Sequence changes in a minibinder against a bacterial acyl-CoA-binding protein

The binder covered a surface of bacterial acyl-CoA-binding protein formed by two helical stretches and the loops leading into them. Each stretch presented a phenylalanine among other nonpolar, polar and charged side chains. All structures and shifts in binding described here were predicted by computation rather than observed in an experiment.

Target sequence: MSDLQARFEEAVAQSKTLPERPDNFTLLRIYALFKQGTEGDVSGTRPGMTDFVGRAKFDAWEMLKGKSKEEAQEAYVALVDELKG

Starting binder, 94 residues: DVNLKKVADVLEEFDKIPENDKEKFSKKFKEVLKLLIKAAKKGEDPKYTRKFLEVIKDIYMDFFSEEERDPEFLKLLKEAEKEIAKAEIAAANN

The predicted pose of the binder on its target:
Amino acid sequence: MSDLQARFEEAVAQSKTLPERPDNFTLLRIYALFKQGTEGDVSGTRPGMTDFVGRAKFDAWEMLKGKSKEEAQEAYVALVDELKG
Amino acid sequence: DVNLKKVADVLEEFDKIPENDKEKFSKKFKEVLKLLIKAAKKGEDPKYTRKFLEVIKDIYMDFFSEEERDPEFLKLLKEAEKEIAKAEIAAANN
Repeated sequence: MSDLQARFEEAVAQSKTLPERPDNFTLLRIYALFKQGTEGDVSGTRPGMTDFVGRAKFDAWEMLKGKSKEEAQEAYVALVDELKG
Repeated sequence: DVNLKKVADVLEEFDKIPENDKEKFSKKFKEVLKLLIKAAKKGEDPKYTRKFLEVIKDIYMDFFSEEERDPEFLKLLKEAEKEIAKAEIAAANN
């Protein structure tokens, strides 16, 4: 397990135990970085009619297209570290 | 990104509106457009502002037939398109 992989897995666990729930915009960014860091570039069907949050999540992930998994994992770790306070 | 944080909150609220309550949907759509206009004028992240506008516009046009569309929503949409375009140009010139 690489050092980054270990830090990423720890950050994922920590994101579930944050002292306060982040605002919904921050949660959207967390989701996008997680998807890019685990699955890479956006794939699948853009969510359909009346799925406002689902479409926002898909589009946020799409904005990260081209960022490597490693770069997304580093950004995820940094964001979670910031949220831990 | 104060206004974008509020937009994300409102997007979550849409899931709580009964699908047949078009009046509540119409109010929420206009609320989001007003927030996006504020976000654009304040120079909040234009990429997210644009993406939120696209979500709202696409769903609104699918949800409301041409006869059902609110003239106030269409006016706000035109204003939001203009203000977001200005914000994008400003960001590109930085």

The starting binder engaged this surface mainly through helices 1 and 3. Binder L4, A8, Y48 and F52 were among the residues around target F25, while binder L11, F14, F29, V55, I56 and I59 surrounded target F52. Each candidate was made from, and compared with, the baseline, meaning the best design up to that point.

1. Predicted affinity after A8Q + F25E stood far below that of the baseline. Binder A8 had rested against target N24 and F25, while binder F25, in helix 2, had only grazed target F52. The candidate could not be placed reliably on the target. Crowding at position 8 or a new charge in nonpolar surroundings may have been responsible, and neither change was kept.

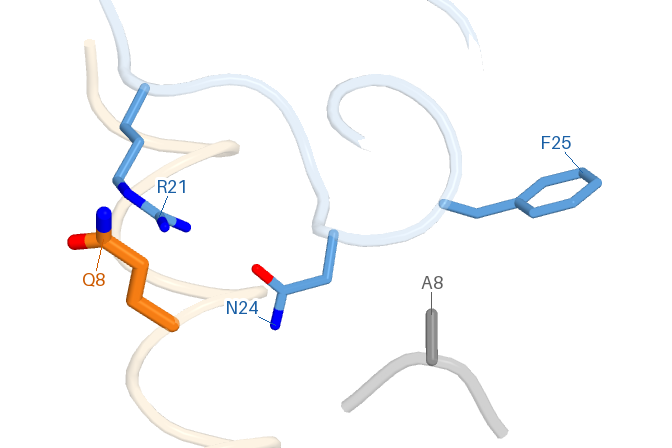
A8Q laid onto the earlier design's pose, with the old side chain gray, the new one orange, and target R21, N24 and F25 blue. Throughout, dashed lines are the polar contacts of just the one model drawn; a bond that most other predictions lack is treated as absent in the text.

2. Grafting K5Y + A8Q onto the baseline greatly loosened its predicted grip. Both helix 1 residues had touched target F25, with K5 also meeting target D23 and A8 target N24. No dependable complex emerged, and the pair was dropped. A second loss involving A8Q cast suspicion on glutamine there, although it was never tested alone.

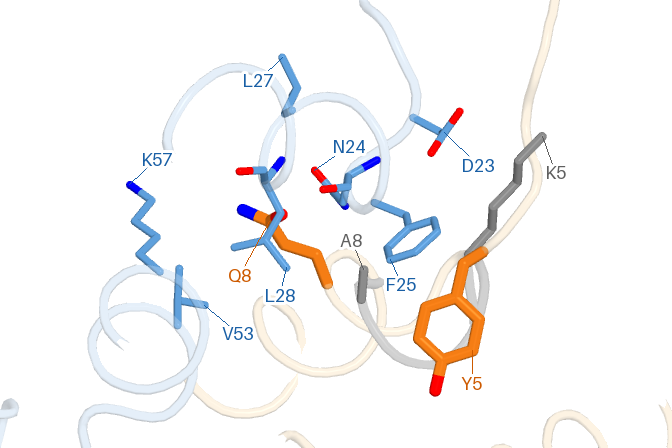
K5Y + A8Q laid onto the earlier design's pose, with target residues including D23, N24 and F25.

3. Within the binder, L4I + F14Y sharply decreased computed affinity and was rejected. In helix 1, L4 had lain against target F25 and F14 against target F52, so the pair altered contacts with both target rings. The new binding geometry was uncertain, and the effects of shifted branching and an added hydroxyl could not be separated.

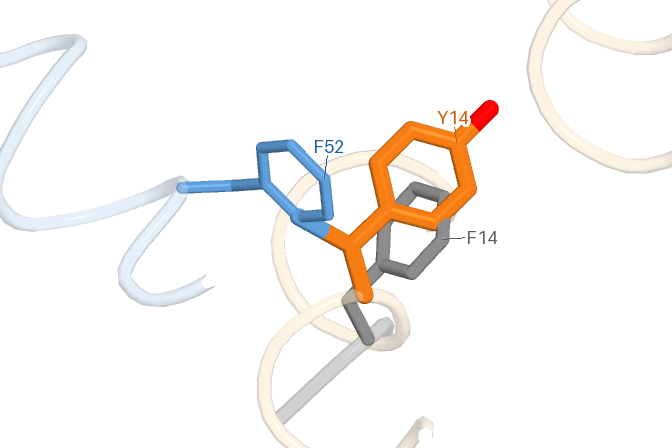
F14Y beside target F52.

4. The D15W + V55A candidate showed greatly reduced binding in the prediction. Binder D15, in helix 1, had brushed target T50, and V55, in helix 3, had sat against target F52 and R55. With no trustworthy placement of the candidate, lost packing from alanine and excess bulk from tryptophan both remained possible causes. The baseline was retained.

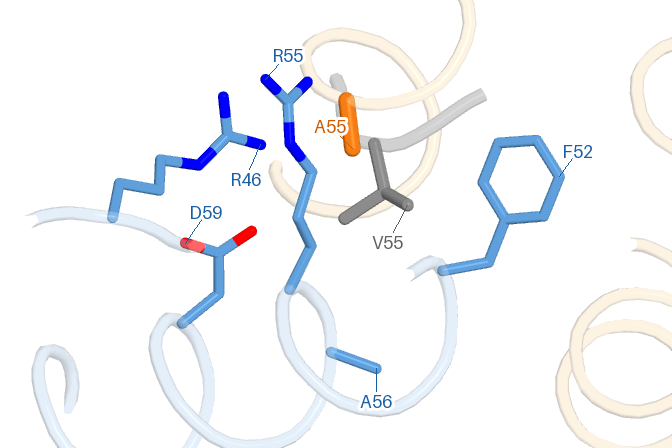
V55A with target residues including F52, R55 and A56.

5. Given D62E, predicted binding stayed about level. The longer acid in helix 3 preserved the contact with target M49 and formed a salt bridge with target R55, while binder F52 lost contact with target A56. The gain and loss may have offset each other, and the candidate was not adopted.

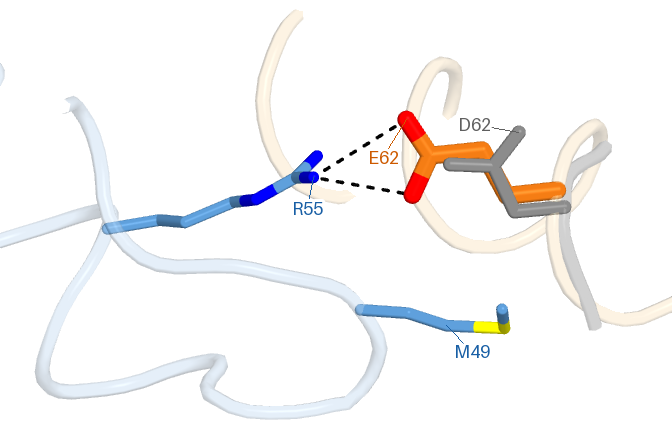
D62E with target M49 and R55.

6. Computed affinity after Y48R + V55K fell far below that of the baseline. Binder Y48 had spanned target F25, L28, R29, A60 and M63, and binder V55 had met target F52 and R55. No reliable complex was obtained. Two new positive charges on helix 3 probably suited a largely nonpolar surface flanked by arginines poorly, and the pair was discarded.

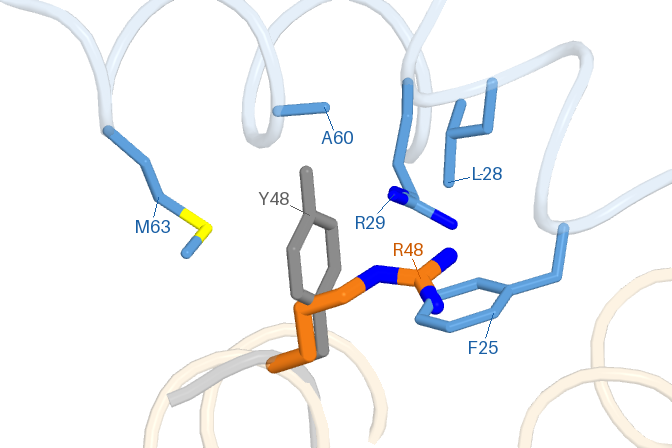
Y48R laid onto the earlier design's pose, with target F25, L28, R29, A60 and M63.

7. Grafting F14L onto the baseline improved its modelled grip. Leucine maintained this helix 1 position's contact with target F52. Neighbouring binder D15 gained packing against that residue and a hydrogen bond to its backbone, despite also approaching the like charge of target D51. The smaller side chain may have let the helix settle closer. F14L was carried forward.

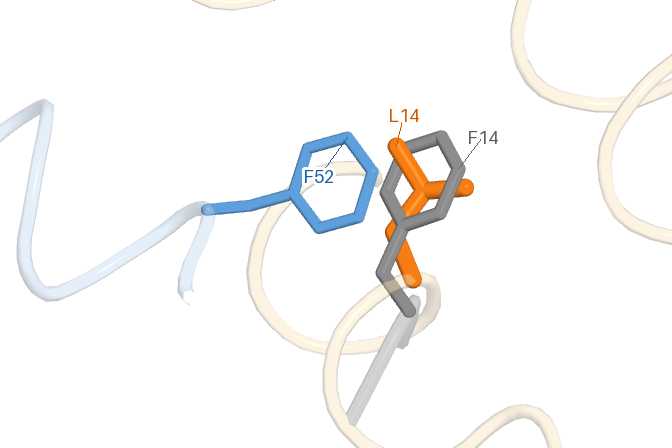
F14L beside target F52.

8. The I59S change greatly increased predicted affinity and entered the baseline. Isoleucine at this helix 3 position had leaned on target F52 and R55. Serine touched target M49 and F52 and made hydrogen bonds to the M49 backbone and to R55. Elsewhere, binder D62 gained contact with target M49, and binder I56 lost contact with target F52. A small hydroxyl probably satisfied polar groups that isoleucine could only cover.

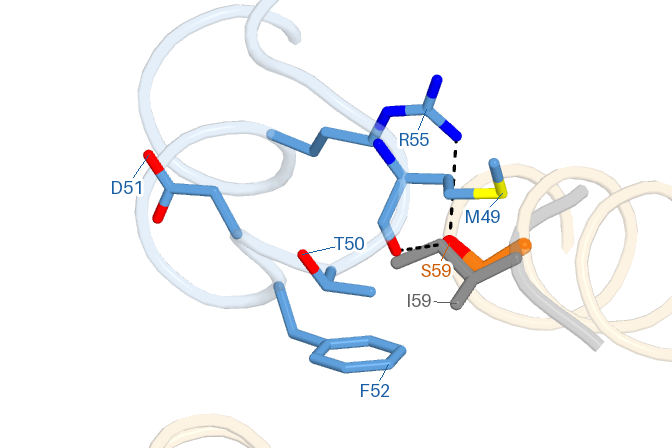
I59S with target M49, T50, D51, F52 and R55.

9. The L14M + K51V candidate showed improved predicted binding and became the baseline. Binder M14 stayed against target F52. In helix 3, valine gave up the lysine's salt bridge with target E62, kept contact with target M63 and added target D59. Binder D62 gained a salt bridge with target R55, while binder Y48 lost contact with target L28. The lysine's bridge thus appeared dispensable, though neither change could be credited alone.

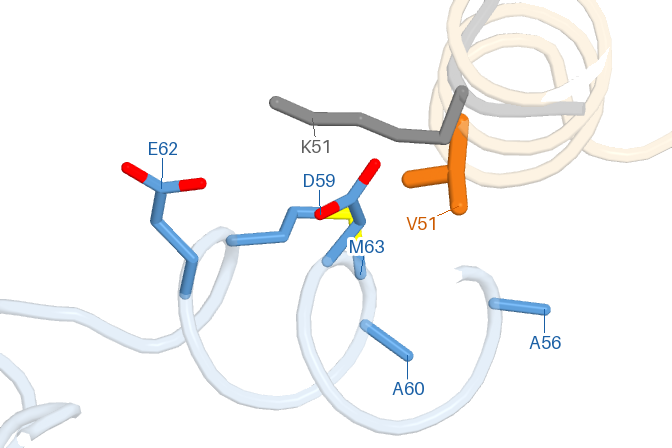
K51V with target residues including D59, E62 and M63.

10. With K47W, computed binding dropped steeply. Lysine in helix 3 had touched target M63, and tryptophan reached both M63 and L64. Binder Y48 exchanged its contact with target M63 for one with L28, and binder V51 gained target A60. The bulky ring may have disturbed Y48, but the contacts did not account for so large a loss. K47 was retained.

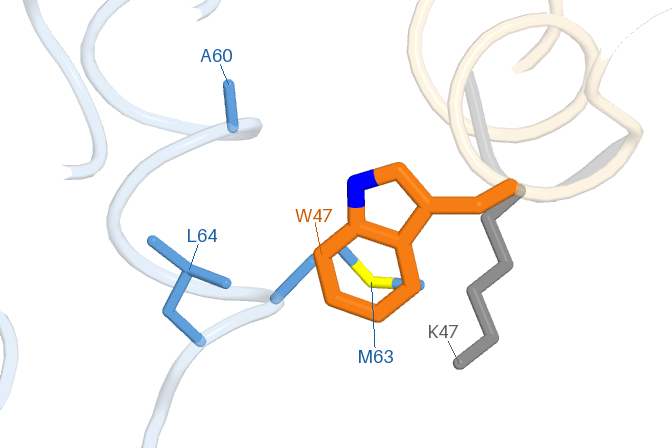
K47W with target A60, M63 and L64.

11. Predicted affinity after L11I + K47Y stood below that of the baseline, and the pair was dropped. Isoleucine in helix 1 kept the contact with target F52 and added V53, whereas tyrosine scarcely reached target M63, against which lysine had packed. Binder Y48 gained target L28, and binder F52 lost target A56. The result fitted a poor tolerance for rings at position 47, although L11I may have contributed.

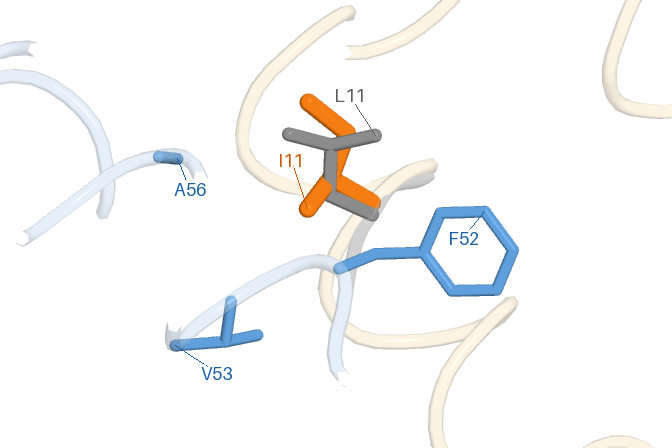
L11I with target F52, V53 and A56.

12. Grafting V51Y onto the baseline greatly loosened its computed grip. Valine had contacted target D59 and M63, and tyrosine extended this to A56 and A60, while binder F52 lost its contact with target A56. A rigid ring was perhaps too bulky for the space between helix 3 and the target helix, despite touching more of it. Valine stayed.

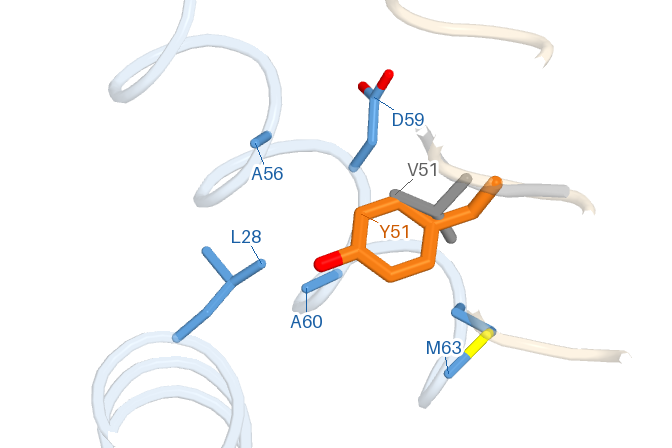
V51Y with target L28, A56, D59, A60 and M63.

13. Within the binder, S59M decreased predicted affinity and was rejected. Methionine spread across target M49, T50, D51, F52 and R55 but lacked serine's hydrogen bonds to the M49 backbone and R55. Together with the earlier isoleucine comparison, this suggested that polar bonding mattered more here than broad nonpolar coverage.

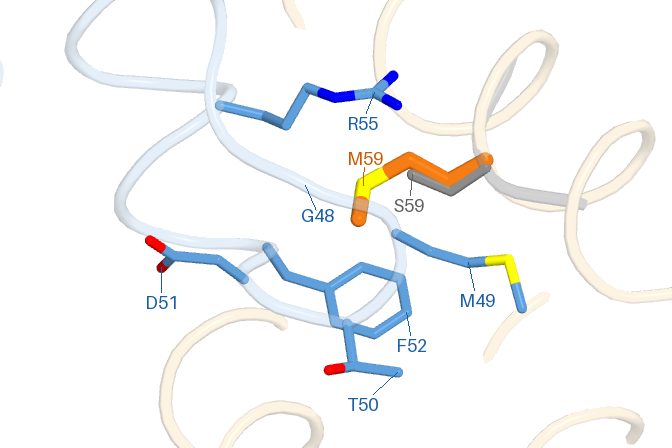
S59M with target residues including M49, F52 and R55.

14. The D1S + D62E candidate showed improved modelled binding, and both changes were kept. The binder's first residue still touched target F25, and binder E62 retained the aspartate's contact with target M49 and salt bridge with R55. Binder V51 gained packing against target A60, as did binder D58 against target R46. Removing an acid near target D23 may have helped, but D62E had been neutral only on a different baseline, so the credit remained unassigned.

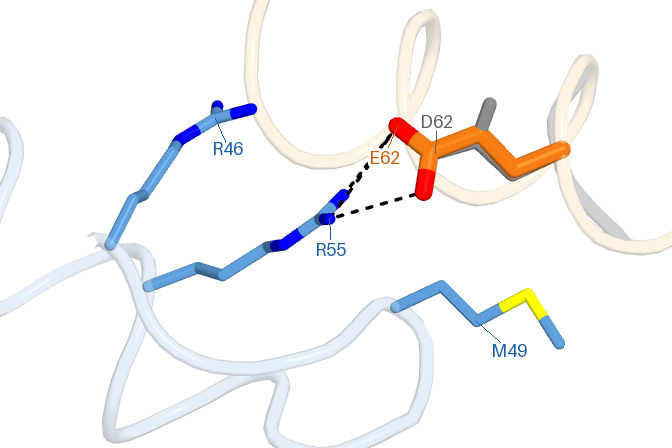
D62E with target R46, M49 and R55.

15. Given V51M, predicted binding stayed roughly level, and the baseline stood. Methionine added target A56 to valine's contacts with D59, A60 and M63. However, binder F52 and V55 both lost target A56, and binder K47 lost target M63. The flexible chain seemed to be accommodated better than tyrosine, while only redistributing the packing.

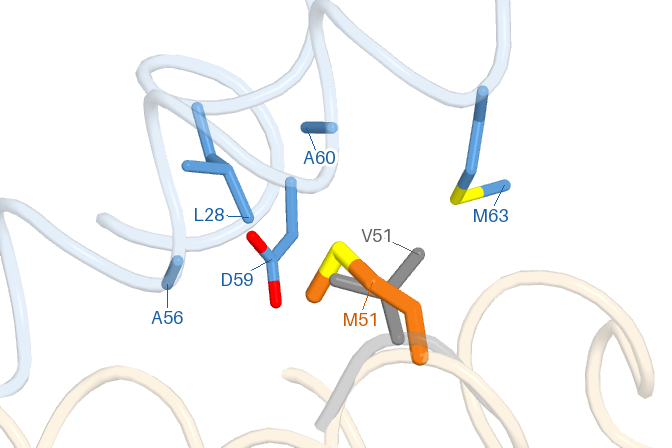
V51M with target L28, A56, D59, A60 and M63.

16. Computed affinity after F63M stood about level with that of the baseline. The phenylalanine in helix 3 had rested on target M49 and T50, whereas methionine only skimmed these residues and target F52. Close packing at this edge of the interface apparently contributed little. The change was not kept.

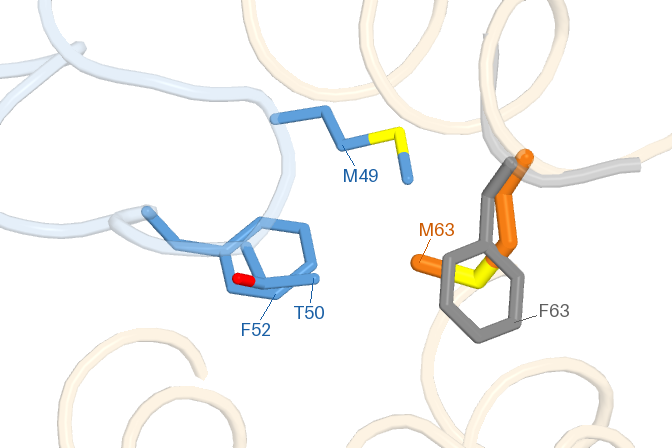
F63M with target M49, T50 and F52.

17. Grafting M14Y + S59K onto the baseline severely weakened its predicted grip, and both were discarded. Binder M14 had contacted target F52, and binder S59 had hydrogen-bonded to target M49 and R55. The candidate's own contacts could not be established. Lysine removed the hydroxyl and probably brought positive charge near target R55, while tyrosine at position 14 again accompanied a large loss without being isolated.

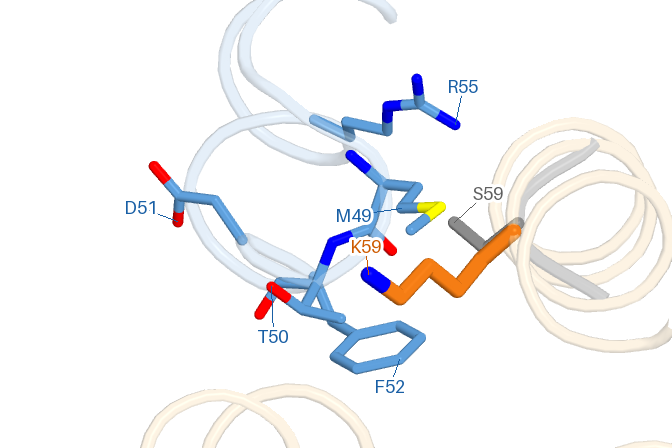
S59K laid onto the earlier design's pose, with target residues including M49, F52 and R55.

18. Within the binder, A8M + F25L did not appreciably alter predicted affinity and was not adopted. Binder M8 kept alanine's contacts with target N24 and F25 and added L28, and binder L25 touched target F52 as phenylalanine had. Binder V51 lost target A60, and binder V55 lost target A56. Position 8 could evidently hold a longer side chain here, so size alone was unlikely to explain the losses involving glutamine.

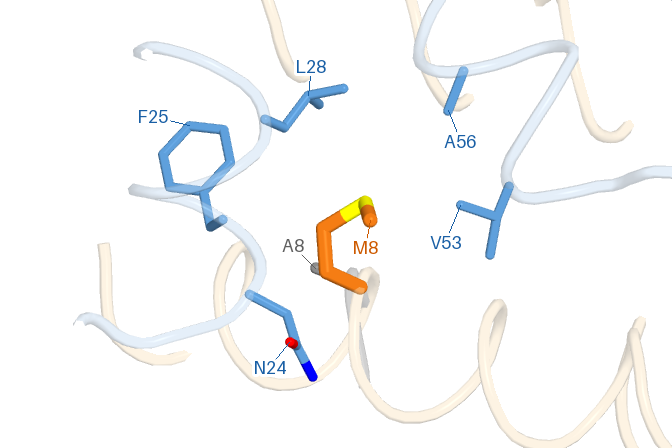
A8M with target residues including N24, F25 and L28.

The best design overall was candidate 14, which carried D1S + F14M + K51V + I59S + D62E relative to the start. It was predicted to bind far better than the starting binder, and its interface was modelled with confidence.

Final sequence: SVNLKKVADVLEEMDKIPENDKEKFSKKFKEVLKLLIKAAKKGEDPKYTRVFLEVIKDSYMEFFSEEERDPEFLKLLKEAEKEIAKAEIAAANN

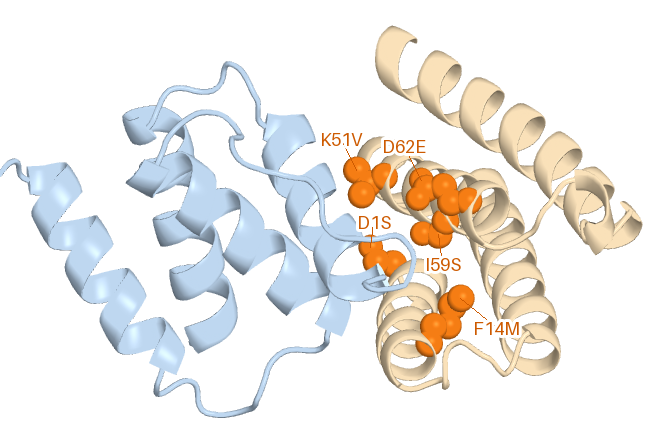
The whole final complex, with the target pale blue, the binder pale orange and the side chains that differ from the start shown as orange spheres.

Overall, the predictions favored a binder that enclosed both target phenylalanines in largely nonpolar side chains. Binder L4, A8, Y48 and F52 covered target F25, and binder L11, M14, F25 and F29 covered target F52. At binder position 14, leucine outperformed phenylalanine, and methionine served in the best design. The clearest single preference was for serine at binder position 59, where it bonded to the target M49 backbone and R55 and surpassed both isoleucine and methionine. Acids at binder positions 58 and 62 paired with target R46 and R55, valine or methionine suited position 51, and position 63 accepted phenylalanine or methionine.

The predictions disfavored tryptophan at binder position 47 and tyrosine at 51, both beside target M63, even though each touched more of the target. On the weaker evidence of paired changes, they also argued against glutamine at binder position 8, tyrosine at 14 or 47, alanine at 55, and positive charges at 48, 55 or 59.